# Nanobody mutations at the interface with a HicB family protein

The target was a HicB family toxin-antitoxin system protein from Actinomycetes.

Target sequence: MSKTYTVSITRDGKWWMIAVPELDALTQARRIDDVATAAKELIALETGVSLADVEIEQHIELEPGGEDLAARVADIKAQRARLSEEEARVKASTEAFAKQLAGAHVPVRDIGSLLGVTFQRASQLVNN

Starting nanobody (numbered sequentially, like the target): DVQLVESGGGLVQAGGSLRLSCAASGFTDNKKAMYWGRQAPGKGREWVSGISWDGDQTAYASSVKGRFTISRDNAKNTLYLQMNNLKPEDTALYYCARGARLREGDGYWGQGTQVTVSS

In silico complex, binder last:
């Protein structure tokens, strides 16, 4: 039977404090990257459930009772991923257009002006 | 009365080994996880290691993983911590606990045993 435990994570000095309220249990980790592992280990020890079967839902608060930051972190990561995809798409479109202009015998200097890049960058785009 | 009594601490040179014991008495329910914690002078309590009631699962703080081994003997109501390759930063008062409440005691903490590691 799979059960998801709520884990409350707060900052205390140089430690991330990790609480599992249902179990009245507390542990700690130095690095945020270690928090999930530490929480799962604590739950496995307290309940006897195999470590591989432990599921958690993390709530990260800088202060007890404060805003849960996990959703904001996920949103920022999603925004950054969308920006990366957009940058790749624009790069591909820009290269394709530069090559089209070069095929129409537009001088590289003018290609740079049309695209808003230096003529050195325009030359790179045409020759790739 | 309910008691946890640690023993086995002492002064040891870096690279050495010690084996700590925690004798539990007065508890009516021995199906609880047990833990080792430590506190160095002027610092907060640090979780060190834990073991499930049946001994099947163990966990260690990253600072001691590979050097420390937790075990228990339920017939003797005793918890152990084998500490190898000791370092000066392991110097601390070591205590055992029943249940995972390192910062908030439930009244079942031992008084601790001092481990001092000289360089």
């Amino acid at each position: 039977m799979s059960k998801t435990y709520t884990v409350s994570i707060t900052r205390d000095g140089k430690w991330w404090m990790i609480a599992v309220p249902e179990l009245d249990a507390l542990t700690q980790a130095r690095r945020i990257d270690d928090v999930a592992t530490a929480a799962k280990e604590l739950i496995a020890l307290e309940t006897g459930v195999s470590l591989a079967d432990v599921e958690i839902e993390q709530h990260i608060e800088l202060e007890p009772g404060g805003e849960d930051l996990a959703a904001r972190v996920a949103d920022i990561k999603a925004q950054r991923a969308r920006l990366s995809e957009e940058e790749a798409r624009v790069k591909a479109s820009t290269e394709a257009f530069a090559k089209q202009l070069a095929g129409a015998h537009v001088p590289v200097r003018d290609i740079g002006s049309l695209l808003g890049v230096t003529f050195q960058r325009a030359s790179q785009l045409v020759n790739n | 009365d309910v008691q946890l009594v640690e023993s086995g601490g002492g002064l040891v040179q870096a690279g050495g080994s010690l084996r700590l014991s925690c004798a539990a008495s007065g508890f009516t329910d021995n199906k609880k996880a047990m833990y080792w914690g430590r506190q160095a002078p002027g610092k907060g309590r640090e979780w060190v290691s834990g073991i499930s009631w049946d001994g099947d699962q163990t966990a260690y703080a990253s600072s001691v993983k590979g050097r420390f081994t937790i075990s228990r003997d339920n017939a003797k109501n005793t918890l152990y911590l084998q500490m190898n390759n000791l370092k000066p930063e392991d110097t601390a008062l070591y205590y055992c606990a029943r249940g995972a409440r390192l910062r908030e005691g439930d009244g079942y903490w031992g008084q601790g045993t001092q481990v001092t590691v000289s360089s």

All structures and binding outcomes here came from computation, and none was measured in an experiment.

## CDR3 and CDR1

The first mutant carried aspartate in place of Leu102 and leucine in place of Arg103, both in the nanobody's CDR3. Leu102 had only grazed target Leu26, and Arg103 had no consistent partner. The pair was predicted to weaken binding, so the starting design remained the parent sequence. Neither new residue settled against the target, although binder Glu104 came to rest on target Leu26. A carboxylate at 102 may have been a poor neighbour for that leucine, but the two mutations were not separated.

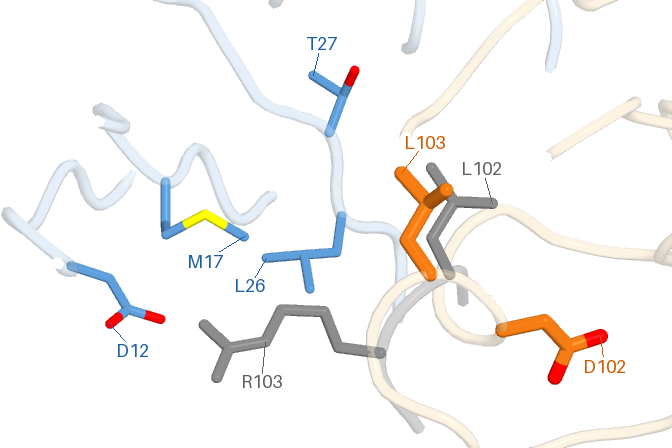
Aspartate in place of Leu102 and leucine in place of Arg103, with old side chains in gray, new ones in orange, and target Asp12, Met17, Leu26 and Thr27 in blue. Throughout, dashed lines are the polar contacts of just the one model drawn; the text goes by what most predictions agree on, which may be fewer bonds.

Next came arginine in place of Tyr35, in CDR1, with tyrosine in place of the unengaged Arg103. Tyr35 had lain against Leu42, Leu45 and Glu46 on a target helix and formed a hydrogen bond with that glutamate. This mutant was expected to hurt badly, and it could not be placed on the target with confidence. Arginine can pair with glutamate, but it probably made a poor substitute for an aromatic ring lying against leucines.

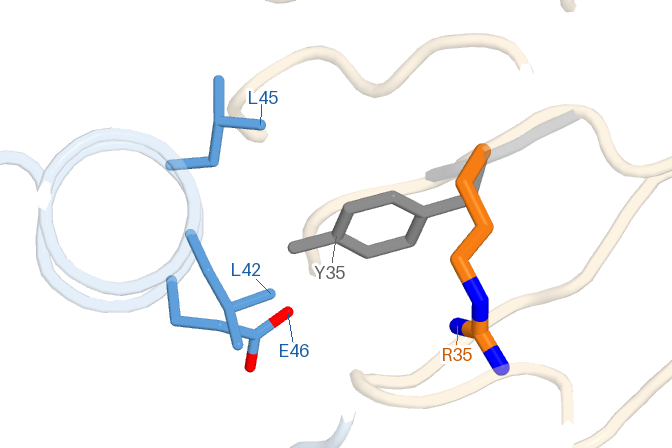
Arginine in place of Tyr35, overlaid on the parent's pose, with target Leu42, Leu45 and Glu46.

## CDR2 and the target helix

In CDR2, tyrosine in place of Ser52 enlarged a residue that had rested on target Leu45. The mutation was predicted to weaken binding. No reliable bound arrangement emerged, so the cause was uncertain, though a ring may have needed more room than the helix left there.

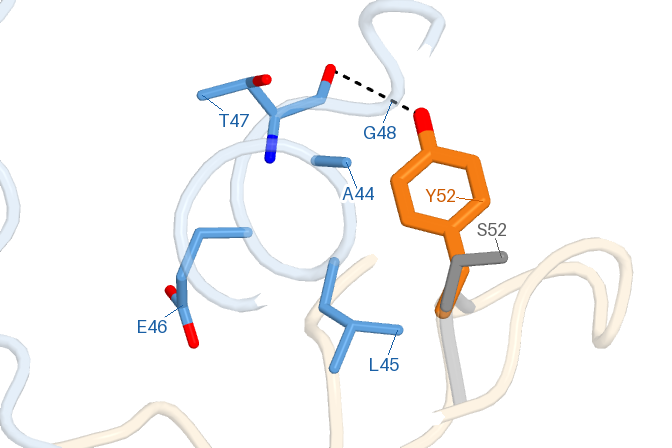
Tyrosine in place of Ser52, with target Ala44, Leu45, Glu46, Thr47 and Gly48.

Another mutant combined lysine in place of Ala59 with histidine in place of Arg101. Ala59 had sat against target Glu41, while Arg101, in CDR3, had formed a salt bridge with target Asp24. Predicted binding weakened sharply, and the nanobody's position became uncertain. Lysine might seem a natural partner for Glu41, but its length could have crowded a close contact. Giving up the arginine's salt bridge could also have contributed.

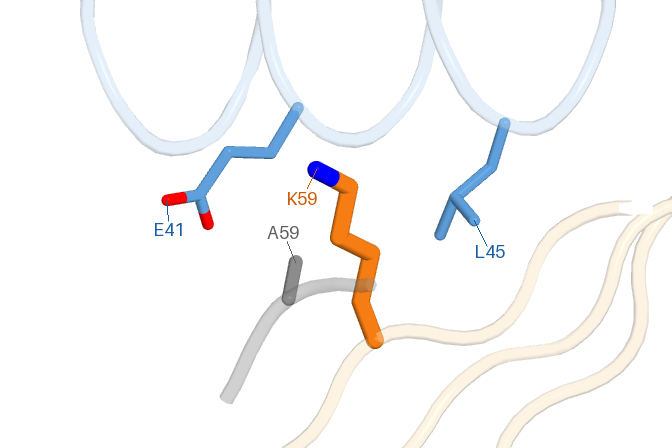
Lysine in place of Ala59, with target Glu41 and Leu45.

Phenylalanine in place of Gln57 removed a side chain that had hydrogen-bonded to the backbone of target Val49 and Leu51. This mutation was predicted to strengthen binding, and it became part of the parent sequence. The ring lay against target Glu41, Ala44, Leu45 and Leu51, and covering this largely nonpolar patch was probably worth more than the glutamine's hydrogen bonds. Contacts shifted elsewhere too. Binder Leu102 now leaned on target Thr27 and Gln28, while binder Ser52 eased away from target Leu45 and binder Ala100 from target Ala25.

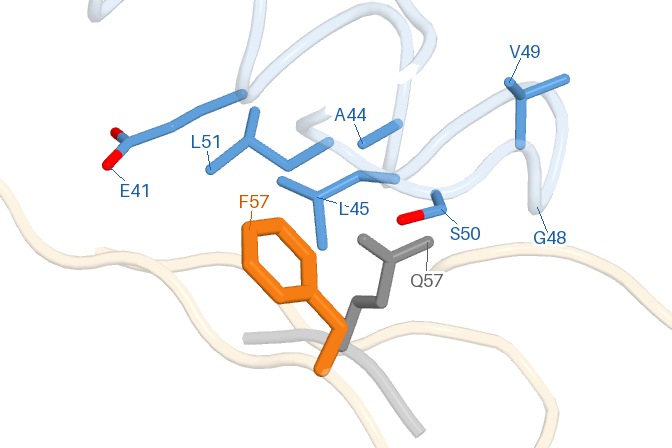
Phenylalanine in place of Gln57, with target residues including Glu41, Ala44, Leu45, Val49 and Leu51.

With Phe57 present, the next mutant had histidine in place of Ala59, which still touched target Glu41. It was expected to hurt considerably and gave no trustworthy model of the complex. As a lone mutation, it offered more direct evidence that position 59 had little room for a larger side chain.

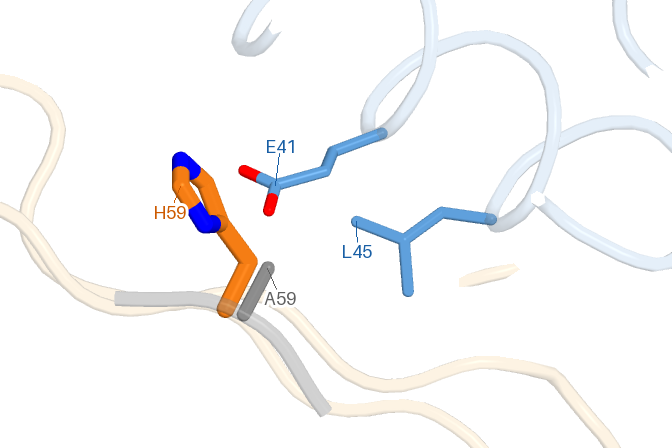
Histidine in place of Ala59, with target Glu41 and Leu45.

Alanine in place of Gly50 added a methyl group where the nanobody had just brushed target Leu45. Binding was predicted to be much weaker, with no dependable placement on the target. The faint original contact did not explain so large an effect. Possibly the methyl group crowded the helix or neighbouring nanobody side chains.

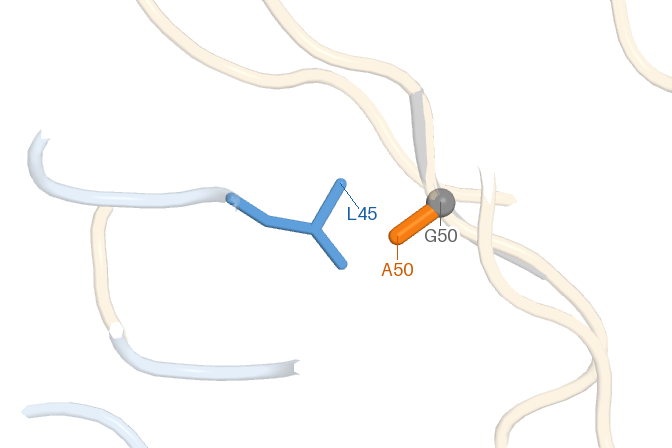
Alanine in place of Gly50, overlaid on the parent's pose, with target Leu45.

## Contacts with the target's helix and strand

Aspartate in place of Tyr35 was paired with phenylalanine in place of Ala59. Both original residues had met the target helix, the tyrosine at Leu42, Leu45 and Glu46 and the alanine at Glu41. The combination was predicted to weaken binding greatly, and the bound arrangement was left unresolved. Either mutation could have been responsible, since one brought a negative charge near target Glu46 and the other put bulk in an apparently tight space.

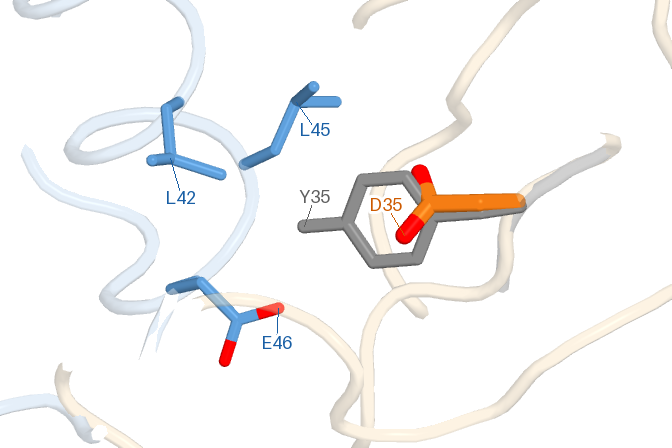
Aspartate in place of Tyr35, overlaid on the parent's pose, with target Leu42, Leu45 and Glu46.

The following mutant had methionine in place of Ser52 and valine in place of Leu102. In the parent sequence, Ser52 now only skimmed target Leu45, and Leu102 lay on Thr27 and Gln28 of a target strand. These mutations were expected to hurt severely, and no convincing complex was obtained. Methionine may have been too large for position 52, as suspected for tyrosine, or the shorter valine may have fallen short of the strand.

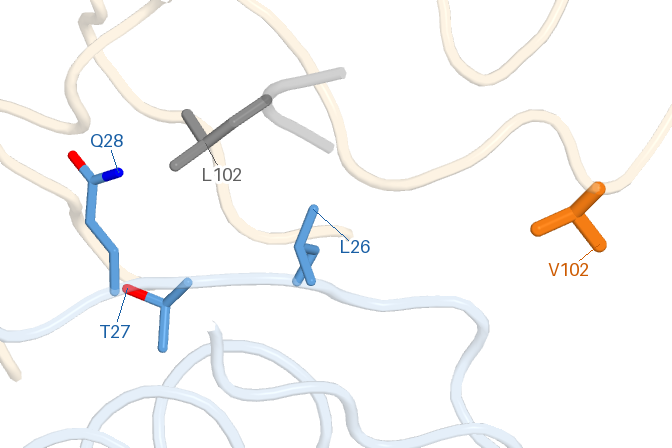
Valine in place of Leu102, overlaid on the parent's pose, with target Leu26, Thr27 and Gln28.

Valine in place of Tyr35 was a single mutation of the residue that spanned target Leu42, Leu45 and Glu46. The prediction was for weaker binding. Valine made no lasting contact with the target, and binder Leu102 lost touch with target Thr27, although binder Ala100 gained contact with target Leu42 and a hydrogen bond from its backbone to target Glu46. Being hydrophobic was apparently not enough at position 35, as valine lacked both the reach and the hydroxyl of tyrosine.

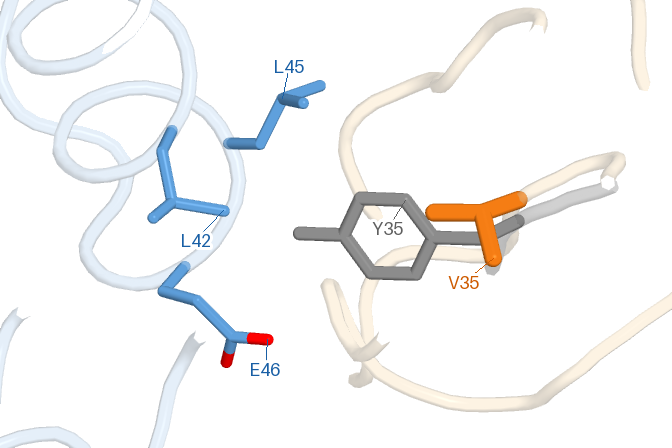
Valine in place of Tyr35, with target Leu42, Leu45 and Glu46.

Tyrosine in place of Phe57 added a hydroxyl to the ring covering target Glu41, Ala44, Leu45 and Leu51. That addition was predicted to weaken binding drastically, and the nanobody could no longer be positioned reliably. The ring's tip may have sat in a snug, nonpolar spot, where a hydroxyl would either clash or shed its water without finding a partner.

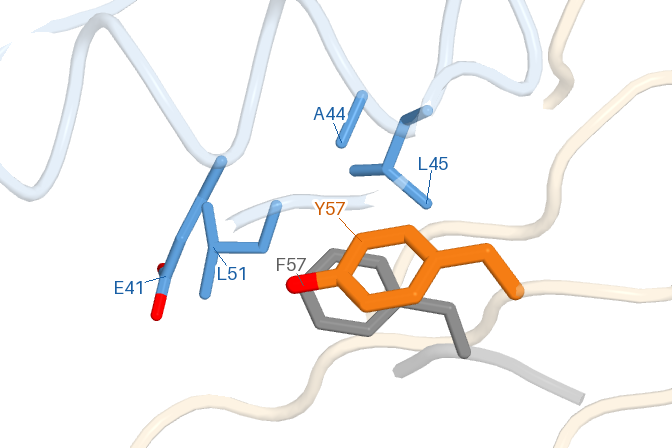
Tyrosine in place of Phe57, with target Glu41, Ala44, Leu45 and Leu51.

Arginine in place of Tyr35 then returned, this time with histidine in place of Arg103. Tyr35 still held its contacts with the helix, and in this parent sequence Arg103 formed a salt bridge with target Asp12. The mutant was expected to hurt a great deal, and its contacts could not be established. Losing the salt bridge may have mattered, but every mutant lacking Tyr35 had fared worse than its parent, which pointed to the missing tyrosine.

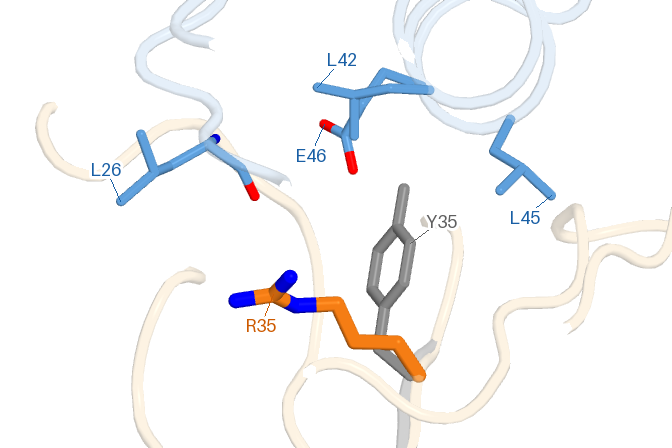
Arginine in place of Tyr35, overlaid on the parent's pose, with target Leu26, Leu42, Leu45 and Glu46.

## The CDRs around target Asp24 and Leu45

Histidine in place of Ala100 and serine in place of Arg101 changed adjacent CDR3 residues. Ala100 had shared a backbone-to-backbone hydrogen bond with target Leu26. Arg101 had lain against target Asp24, forming a salt bridge with its side chain and a hydrogen bond to its backbone. Together the mutations were expected to help, and both joined Phe57 in the parent sequence.

His100 kept the backbone pairing with target Leu26, rested on target Asp24 and hydrogen-bonded to the backbone of target Leu23 and Asp24, while its own backbone bonded to target Glu46. Ser101 and the backbone of binder Leu102 each formed a hydrogen bond to the backbone of target Leu26. A closer polar fit along the strand probably explained the gain, though neither mutation could be credited alone.

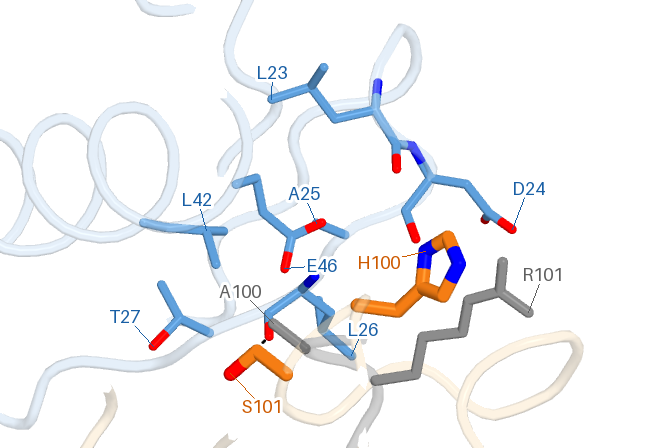
Histidine in place of Ala100 and serine in place of Arg101, with target Leu23 through Thr27, Leu42 and Glu46.

In CDR2, phenylalanine in place of Ile51 came with isoleucine in place of Ala59. Ile51 had made only marginal contact with target Leu45, and Ala59 remained against target Glu41. Predicted binding fell steeply, leaving no credible bound model. The result fitted the pattern of lysine, histidine and phenylalanine at 59, all larger than alanine, although a ring at 51 could also have disturbed the nanobody's own packing.

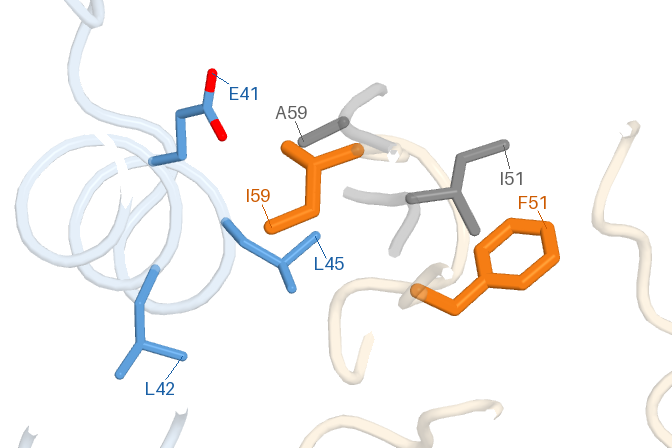
Isoleucine in place of Ala59 and phenylalanine in place of Ile51, with target Glu41, Leu42 and Leu45.

Methionine in place of Ala33 and asparagine in place of Gly99 enlarged small residues in CDR1 and CDR3. Ala33 had touched target Leu45, and Gly99 had scarcely reached target Glu46. The pair was predicted to weaken binding substantially, and how it would sit on the target was unclear. Either new side chain may have held the helix away from the nanobody, and replacing glycine could also have strained CDR3.

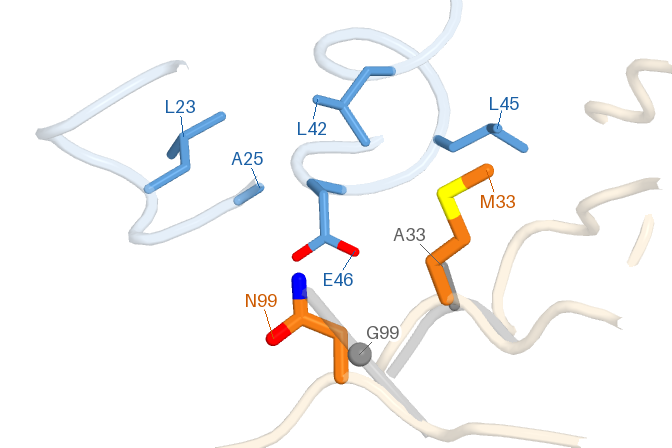
Methionine in place of Ala33 and asparagine in place of Gly99, overlaid on the parent's pose, with target Leu23, Ala25, Leu42, Leu45 and Glu46.

## The whole interface

The best design carried phenylalanine in place of Gln57, histidine in place of Ala100 and serine in place of Arg101. It was predicted to bind far better than the starting nanobody, with moderate confidence in the modelled interface.

Final sequence: DVQLVESGGGLVQAGGSLRLSCAASGFTDNKKAMYWGRQAPGKGREWVSGISWDGDFTAYASSVKGRFTISRDNAKNTLYLQMNNLKPEDTALYYCARGHSLREGDGYWGQGTQVTVSS

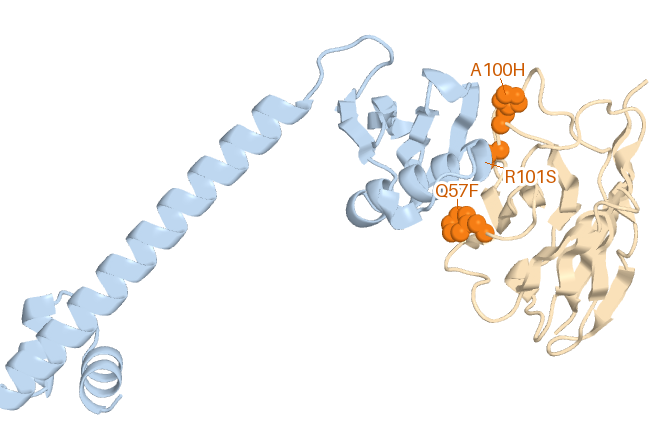
The whole final complex, with the target in pale blue, the nanobody in pale orange and the side chains that differ from the start as orange spheres.

Against the target helix, the predictions favored aromatic residues at binder positions 35 and 57. Tyr35 covered target Leu42 and Leu45 while hydrogen-bonding to target Glu46, and Phe57 covered the patch around target Ala44, Leu45 and Leu51. Nearby, they favored keeping binder Ala33, Gly50, Ser52, Ala59 and Gly99 small, with single mutations supporting this only at 50, 52 and 59.

Along the target strand, the favored CDR3 used His100 and Ser101 to hydrogen-bond to the target backbone. Binder Leu102 lay across target Leu26, Thr27 and Gln28, and binder Arg103 now supplied the salt bridge to target Asp24. The nanobody's framework, never mutated, added backbone hydrogen bonds from Arg45 and Trp47 to target Gln28, and its own Glu46 touched target Trp15.

The predictions argued against replacing binder Tyr35, adding a hydroxyl to binder Phe57, or enlarging the small residues facing the helix, even where a new charge looked complementary.